The target is a bacterial glycine cleavage system H protein.

Target sequence: MKKSKKIFYSEDHLWVMPKGKNTVLVGITEYLISDKDIEKITIDGDENSILYVGDVVGEIITKDDDSIEIILPVSGKLKKINKEVIENPEIILDDPYDQGWLMEIELDQDLSSFSLLTPEEYKQLIEET

Starting minibinder sequence: QSEEQKQNRIGYLILIFLKRKKRRGELTEEDEYKFEIVNAFLSGSINFTEEEFEAFIEYFKGDRHLMILIRRIRQ

Predicted complex (target, then binder):
């Protein structure tokens, strides 16, 4: 019997999931878009760009014309952007925590050094807001 | 989790908060100074004593949401 993968969250409604020794997958939670349909997602950066904690690294445009910033909760090197999600954002609505990943990032320090939330802490956050 | 790790997590919360304030055009001159300090702390260029860290956090006490998040890390 295998344990579930650890998952972490940010105050800005991203999830972070360890993938390898110093790499993570990063995506958005369903709470970021509040059940709205997604028109478009952009990610600002090229392969091997360095991204920094707290920076806006992309944008989600919803079909009702809201603009939502993607704010990165970790720092590191952008290794991959999920082209399937960029081309078909509905994947996020269908499978946000597996196929719906946005970025793979090679971290510049141990994951525990960042200000990430456990599932319990995130649940408290969304229940208070 | 060690006190050093908690300090680092709190430093990142403050950095994120200040970056948000900067994007809104709301950074004061004193906020700019704190921004420089937190970046130096997170980069390892400076260290805080416990007293210095508490004084640094005290500057932000007017933001209730930020203080709630900091309190949770310290528990």
């Amino acid at each position: 019997m295998k344990k579930s993968k650890k998952i972490f969250y940010s105050e800005d409604h991203l999830w972070v999931m360890p993938k390898g020794k110093n790499t993570v997958l990063v995506g958005i939670t369903e709470y970021l878009i509040s059940d709205k349909d997604i028109e478009k997602i952009t990610i600002d950066g090229d392969e091997n760009s360095i991204l920094y904690v707290g920076d806006v690294v992309g944008e989600i445009i919803t079909k009702d014309d809201d603009s939502i910033e993607i704010i990165l909760p970790v720092s590191g090197k952008l290794k991959k952007i999920n082209k399937e999600v960029i081309e078909n954002p509905e994947i996020i609505l269908d499978d946000p925590y597996d196929q719906g990943w946005l970025m793979e990032i090679e971290l510049d320090q141990d994951l525990s050094s960042f200000s990430l939330l456990t599932p319990e802490e995130y649940k408290q956050l969304i229940e208070e807001t | 989790q060690s006190e050093e790790q908690k300090q680092n997590r709190i430093g990142y919360l403050i950095l994120i908060f200040l970056k948000r304030k900067k994007r809104r055009g709301e950074l004061t001159e004193e906020d700019e100074y704190k921004f420089e300090i937190v970046n130096a702390f997170l980069s390892g260029s400076i260290n805080f004593t416990e007293e210095e860290f508490e004084a640094f956090i005290e500057y932000f006490k007017g933001d209730r949401h930020l203080m709630i998040l900091i309190r949770r890390i310290r528990q």

All structures and effects on binding described here are computed predictions, not measurements.

The first variant is Y12F/H65Y. In the starting binder, Y12 on the first helix lies against the target's V53, Q109, S113 and F114 and hydrogen-bonds to Q109, while H65 on the fourth helix hydrogen-bonds to the target's E11. The pair is predicted to be very harmful, leaving no reliable model of the complex. One mutation removes a hydroxyl and the other adds bulk, but their effects cannot be separated. The starting design remains the parent, the best so far and the base for further mutations.

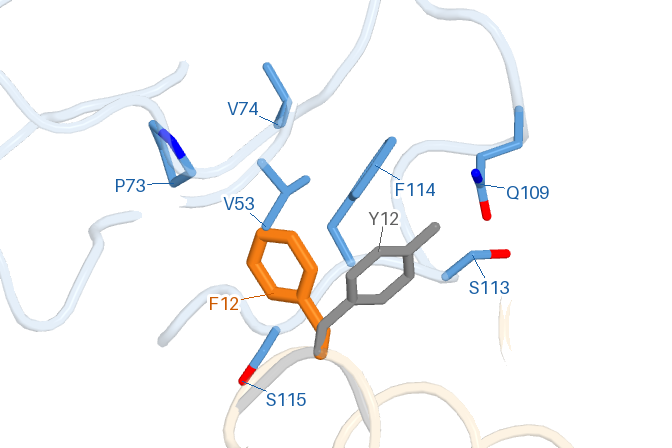
Y12F laid onto the parent's pose near the target's V53, Q109 and F114, with the old side chain gray, the new one orange and target residues blue. Throughout, dashed lines are the polar contacts of just the one model drawn; a bond that most other predictions lack is treated as absent in the text.

R9N/L13Q changes two first-helix residues that rest on the target's S115. R9 also hydrogen-bonds to the backbone of the target's L116. Binding is predicted to weaken sharply, and the binder finds no convincing position. Asparagine may be too short to reach where arginine does, although L13Q could also contribute.

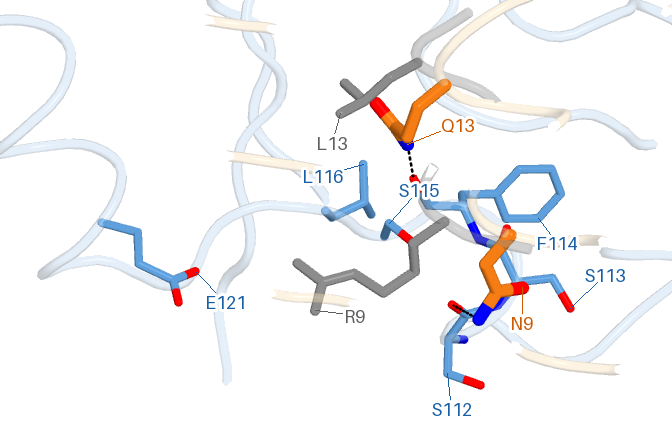
R9N and L13Q near the target's S115, L116 and E121.

L13E/R23E replaces the leucine against the target's S115 and, farther along the first helix, an arginine that touches the target's V56 and hydrogen-bonds to the backbone of G54. This variant is predicted to be strongly harmful, with no dependable bound structure. Two new carboxylates facing an acidic target plausibly cause repulsion, particularly at position 23, near the target's D55 and E69.

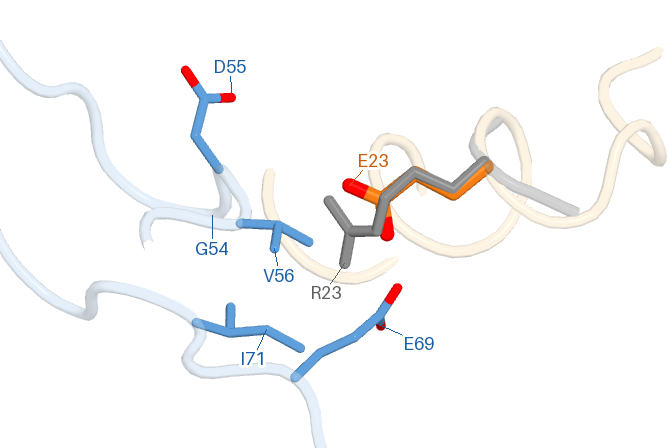
R23E laid onto the parent's pose, with the target's G54, D55, V56 and E69.

In Y12S/R23E, the same arginine mutation is paired with removal of the ring that covers the target's V53 and F114. A large loss of binding is predicted, and the placement of the binder becomes uncertain. Serine would leave much of that hydrophobic patch uncovered, but the charge reversal at 23 may be enough to explain the result.

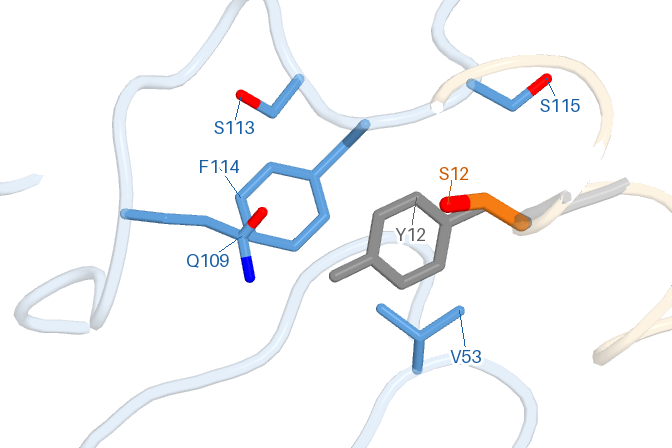
Y12S laid onto the parent's pose beside the target's V53, Q109 and F114.

E3Q/L13A alters E3, near the start of the binder and without any lasting target contact, and L13, which rests on the target's S115. The combination is predicted to be helpful and becomes the new parent. Q3 still makes no steady contact, and A13 only grazes S115, so the contacts do not explain the gain. Shedding a negative charge may suit the acidic target, or the small, helix-favoring alanine may let the helix sit more comfortably.

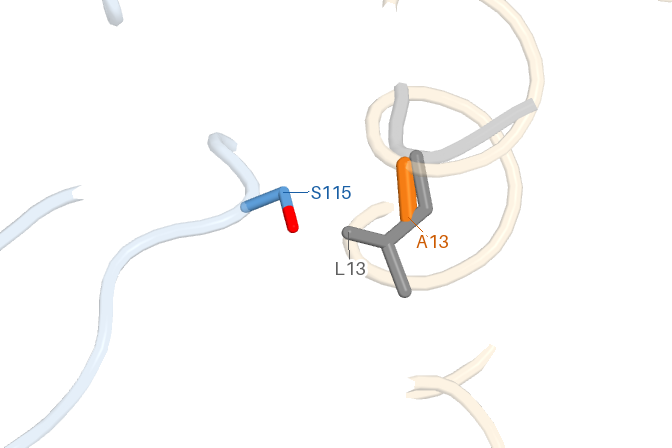
L13A next to the target's S115.

K19L/R23K changes the two binder residues that hold the target's loop from V53 to V56. K19 hydrogen-bonds to the V53 backbone, lies against G54 and forms a salt bridge with D55, while R23 contacts G54 and V56. Together the mutations are predicted to weaken binding greatly, and no trustworthy complex emerges. Leucine can make neither of K19's polar interactions, and lysine keeps R23's charge but has less reach and fewer hydrogen-bond donors. Either could matter.

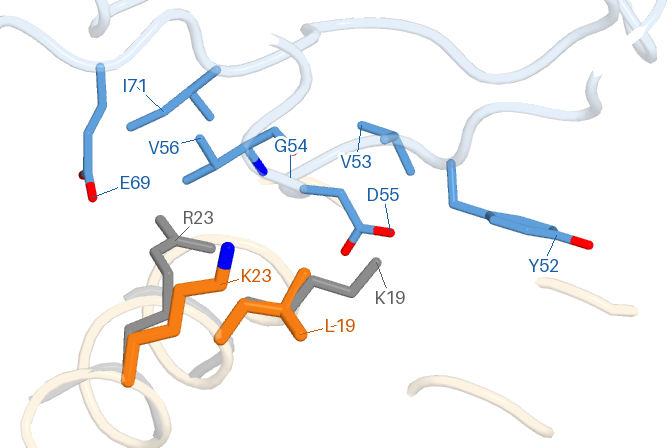
K19L and R23K laid onto the parent's pose along the target's V53, G54, D55 and V56.

Next comes N8D/R9Y. The binder's N8 only brushes the target's S113, and R9 hydrogen-bonds to the backbone of the target's L116. The variant is predicted to be very harmful, with no well-defined binding mode. It makes the binder more negative by two charges and puts a rigid ring in place of a flexible chain, and either change might disturb the fit.

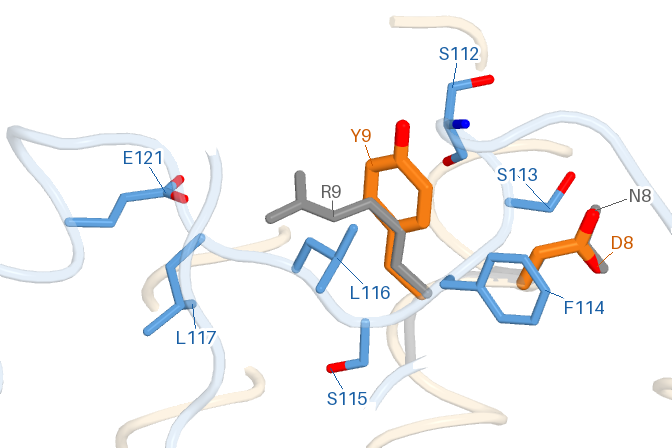
N8D and R9Y laid onto the parent's pose near the target's S113, L116 and E121.

Q5L/R20K acts on two separate parts of the first helix. Q5 hydrogen-bonds to the target's S112, and R20 forms salt bridges with the target's E11 and D12. The pair is predicted to strengthen binding substantially and is carried forward as the parent. L5 now lies against S112 and S113, while K20 keeps both salt bridges and also touches the target's I71. Elsewhere, the binder's R72 settles against the target's Q124. Closer packing with no loss of charge pairing is a likely reason, though neither mutation can be credited alone.

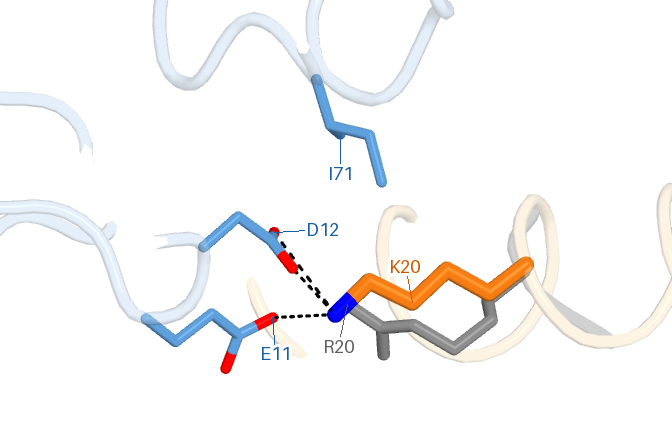
R20K with the target's E11, D12 and I71.

I16Y/L69Y enlarges two aliphatic binder residues. I16 sits on the target's V53 in the middle of the first helix's binding face, and L69 on the fourth helix lightly touches the target's E11, S115 and L117. Binding is predicted to weaken severely, and the model cannot place the binder with confidence. There is probably too little room for a tyrosine at one or both sites.

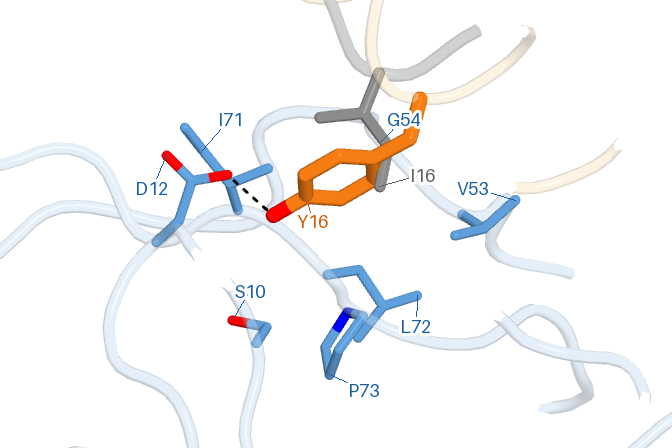
I16Y among the target's D12, V53, I71 and P73.

R9N is now tried alone. In the current parent, R9 hydrogen-bonds to the backbone of the target's L116 and forms a salt bridge with E121. The mutation is predicted to be strongly harmful. N9 bonds instead to the backbone of the target's S112, S113 and F114. The binder's I16 gains contact with the target's G54, but L5 loses S113 and K20 loses I71. The short polar side chain may pull the helix into a poorer fit, a reminder that new hydrogen bonds need not improve an interface.

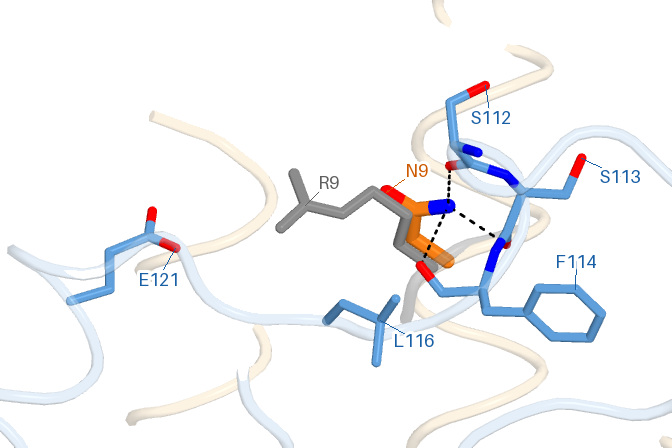
R9N with the target's S112, S113, F114, L116 and E121.

A13D/K20A replaces the binder's alanine at the edge of the target's S115 and the lysine that pairs with the target's E11 and D12 and touches I71. A steep drop in binding is predicted, with no reliable docked arrangement. The variant takes away the partner of two acidic residues and adds another acid nearby, so unfavorable electrostatics is a plausible cause. Aspartate is also a poor helix former.

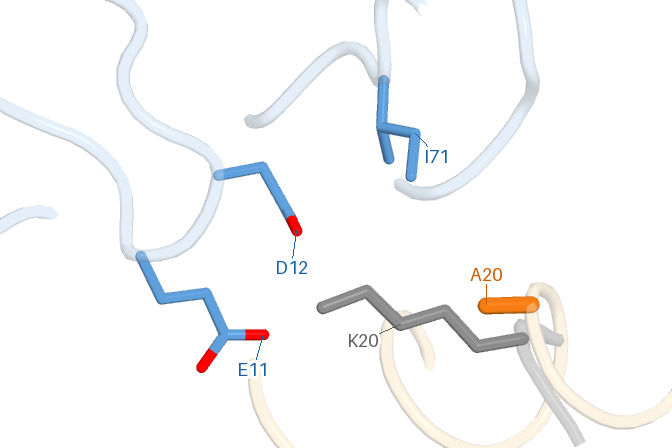
K20A laid onto the parent's pose near the target's E11, D12 and I71.

Y12H puts a smaller ring in place of the binder tyrosine that contacts the target's V53, Q109, S113 and F114. It is predicted to be harmless but brings no clear gain, so the parent keeps tyrosine. H12 still covers V53 and F114 and trades the Q109 hydrogen bond for one to the S113 backbone. The binder's R9 and I16 pick up the target's S113 and G54, respectively, while R72 lets go of Q124. A ring over the hydrophobic patch appears to matter more than the particular bond to Q109.

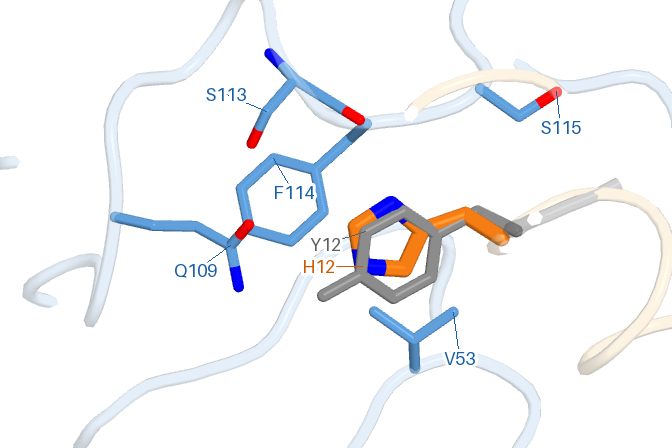
Y12H with the target's V53, Q109, S113 and F114.

K19D reverses the charge of the binder lysine that bonds to the target's V53 backbone and pairs with D55. On its own, it is predicted to weaken binding drastically, leaving no credible bound structure. Aspartate cannot donate the hydrogen bond and would probably be repelled by D55. Taken with the earlier K19L pair, this suggests that the site needs a positively charged donor.

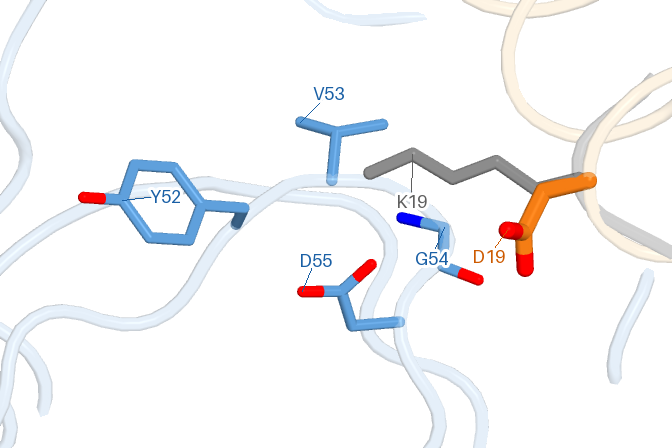
K19D laid onto the parent's pose beside the target's V53, G54 and D55.

R72I changes a fourth-helix residue facing the target's C-terminal helix, where the arginine hydrogen-bonds to Q124 and forms a salt bridge with E128. The mutation is predicted to strengthen binding, and this variant becomes the parent. I72 nestles against the target's E121, Q124 and L125. The binder's I68 gains contacts with the target's E128 and T129, and Y12 with S115, although K20 loses I71. A compact hydrophobic side chain seems to let the two helices pack more closely, which may be worth more than an exposed salt bridge.

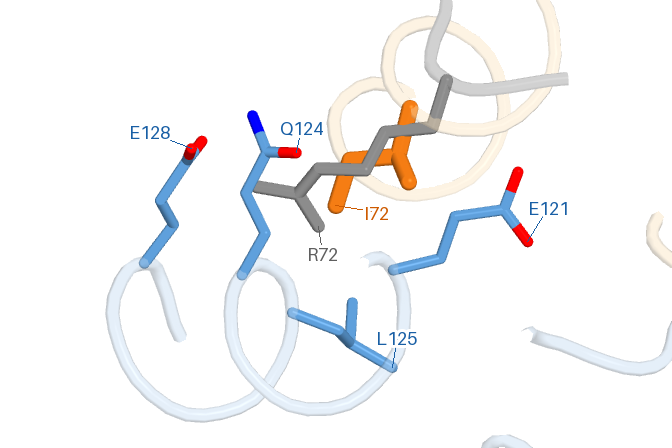
R72I against the target's E121, Q124, L125 and E128.

R9M removes the charge from a binder residue that hydrogen-bonds to the target's S115 and L116 and pairs with E121. The change is predicted to be harmless, with binding about level, and it is not kept. M9 gives up those polar contacts and leans on the target's F114, while the binder's Y12 loses S115. Since methionine is tolerated where asparagine was not, length and a nonpolar stem may count for more here than charge.

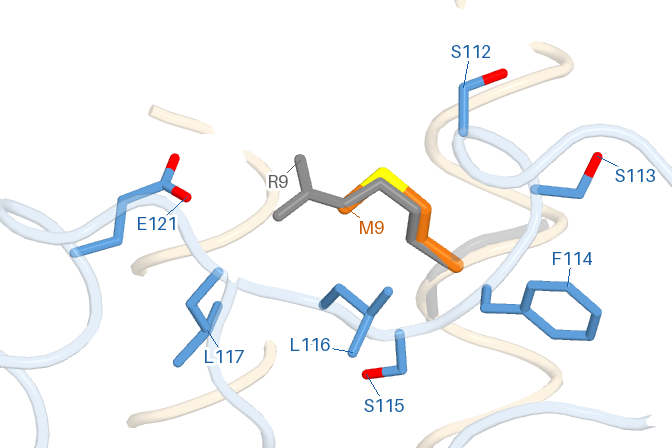
R9M near the target's F114, S115, L116 and E121.

Y12R/K20I swaps out the binder's ring over the target's V53 and F114, along with the lysine that pairs with the target's E11 and D12. The prediction is that this is very harmful, and no convincing complex forms in the model. Arginine may cover the hydrophobic patch poorly, and isoleucine offers the two acids no countercharge. Both variants lacking a positive residue at 20 fare badly, but each carries a second mutation.

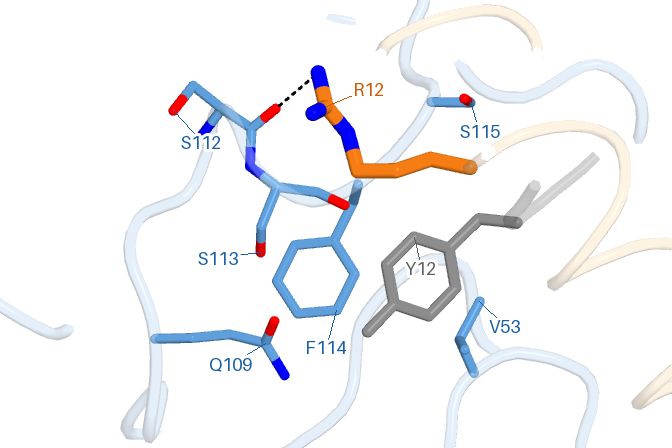
Y12R laid onto the parent's pose near the target's V53, Q109 and F114.

A13H/L15V changes two lightly engaged binder residues: A13 skims the target's E11 and S115, and L15 skims V53. The pair is predicted to be harmless, with no real advantage, and the parent stands. H13 touches and hydrogen-bonds to both E11 and S115, the latter through its backbone, while V15 stays peripheral. The binder's I16 gains the target's E11, and H65 loses T129. The new bonds may only repay the cost of taking these polar groups out of water.

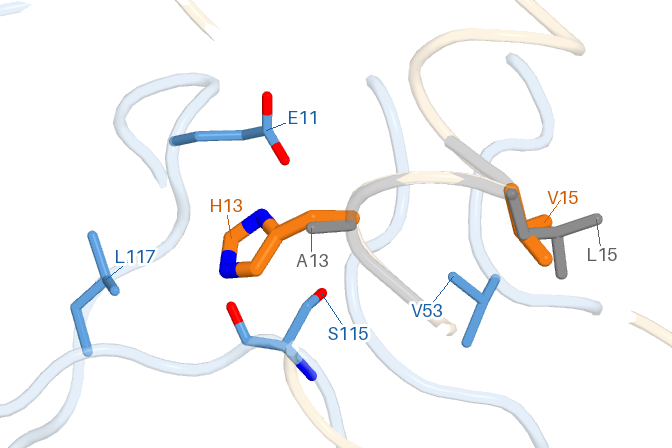
A13H and L15V with the target's E11, V53 and S115.

The best design overall is E3Q/Q5L/L13A/R20K/R72I. It has a confidently modelled interface and is predicted to bind far better than the starting design.

Final sequence: QSQELKQNRIGYAILIFLKKKKRRGELTEEDEYKFEIVNAFLSGSINFTEEEFEAFIEYFKGDRHLMILIRIIRQ

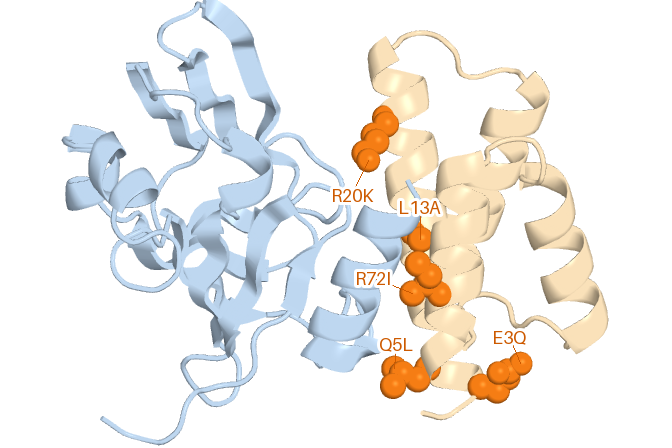
The final complex, with the target pale blue, the binder pale orange and the side chains that differ from the start as orange spheres.

The predictions favor a binder whose first helix combines a hydrophobic center with positive charges toward one end. Position 12 suits a ring, tyrosine or histidine, over the target's V53 and F114, with a modest aliphatic residue at 16 beside it. K19 should face the target's V53 backbone and D55, K20 its E11 and D12, and R23 its G54 and V56, although only position 19 was tested alone among these three. Position 9 favors a long, flexible side chain such as arginine or methionine. Leucine at 5 accompanies the largest predicted gain, and position 13 accepts alanine or histidine.

On the binder's fourth helix, the predictions favor hydrophobic packing against the target's C-terminal helix, with I72 on E121, Q124 and L125, supported by I68 and L69. In the final model, the binder's R71 supplies a salt bridge to the target's E128.

The clearest things to avoid are aspartate at 19 and asparagine at 9. Paired mutations also argue, less directly, against new acids elsewhere on the binding face, loss of the positive charge at 20 or the ring at 12, and bulky tyrosines at 16, 65 or 69.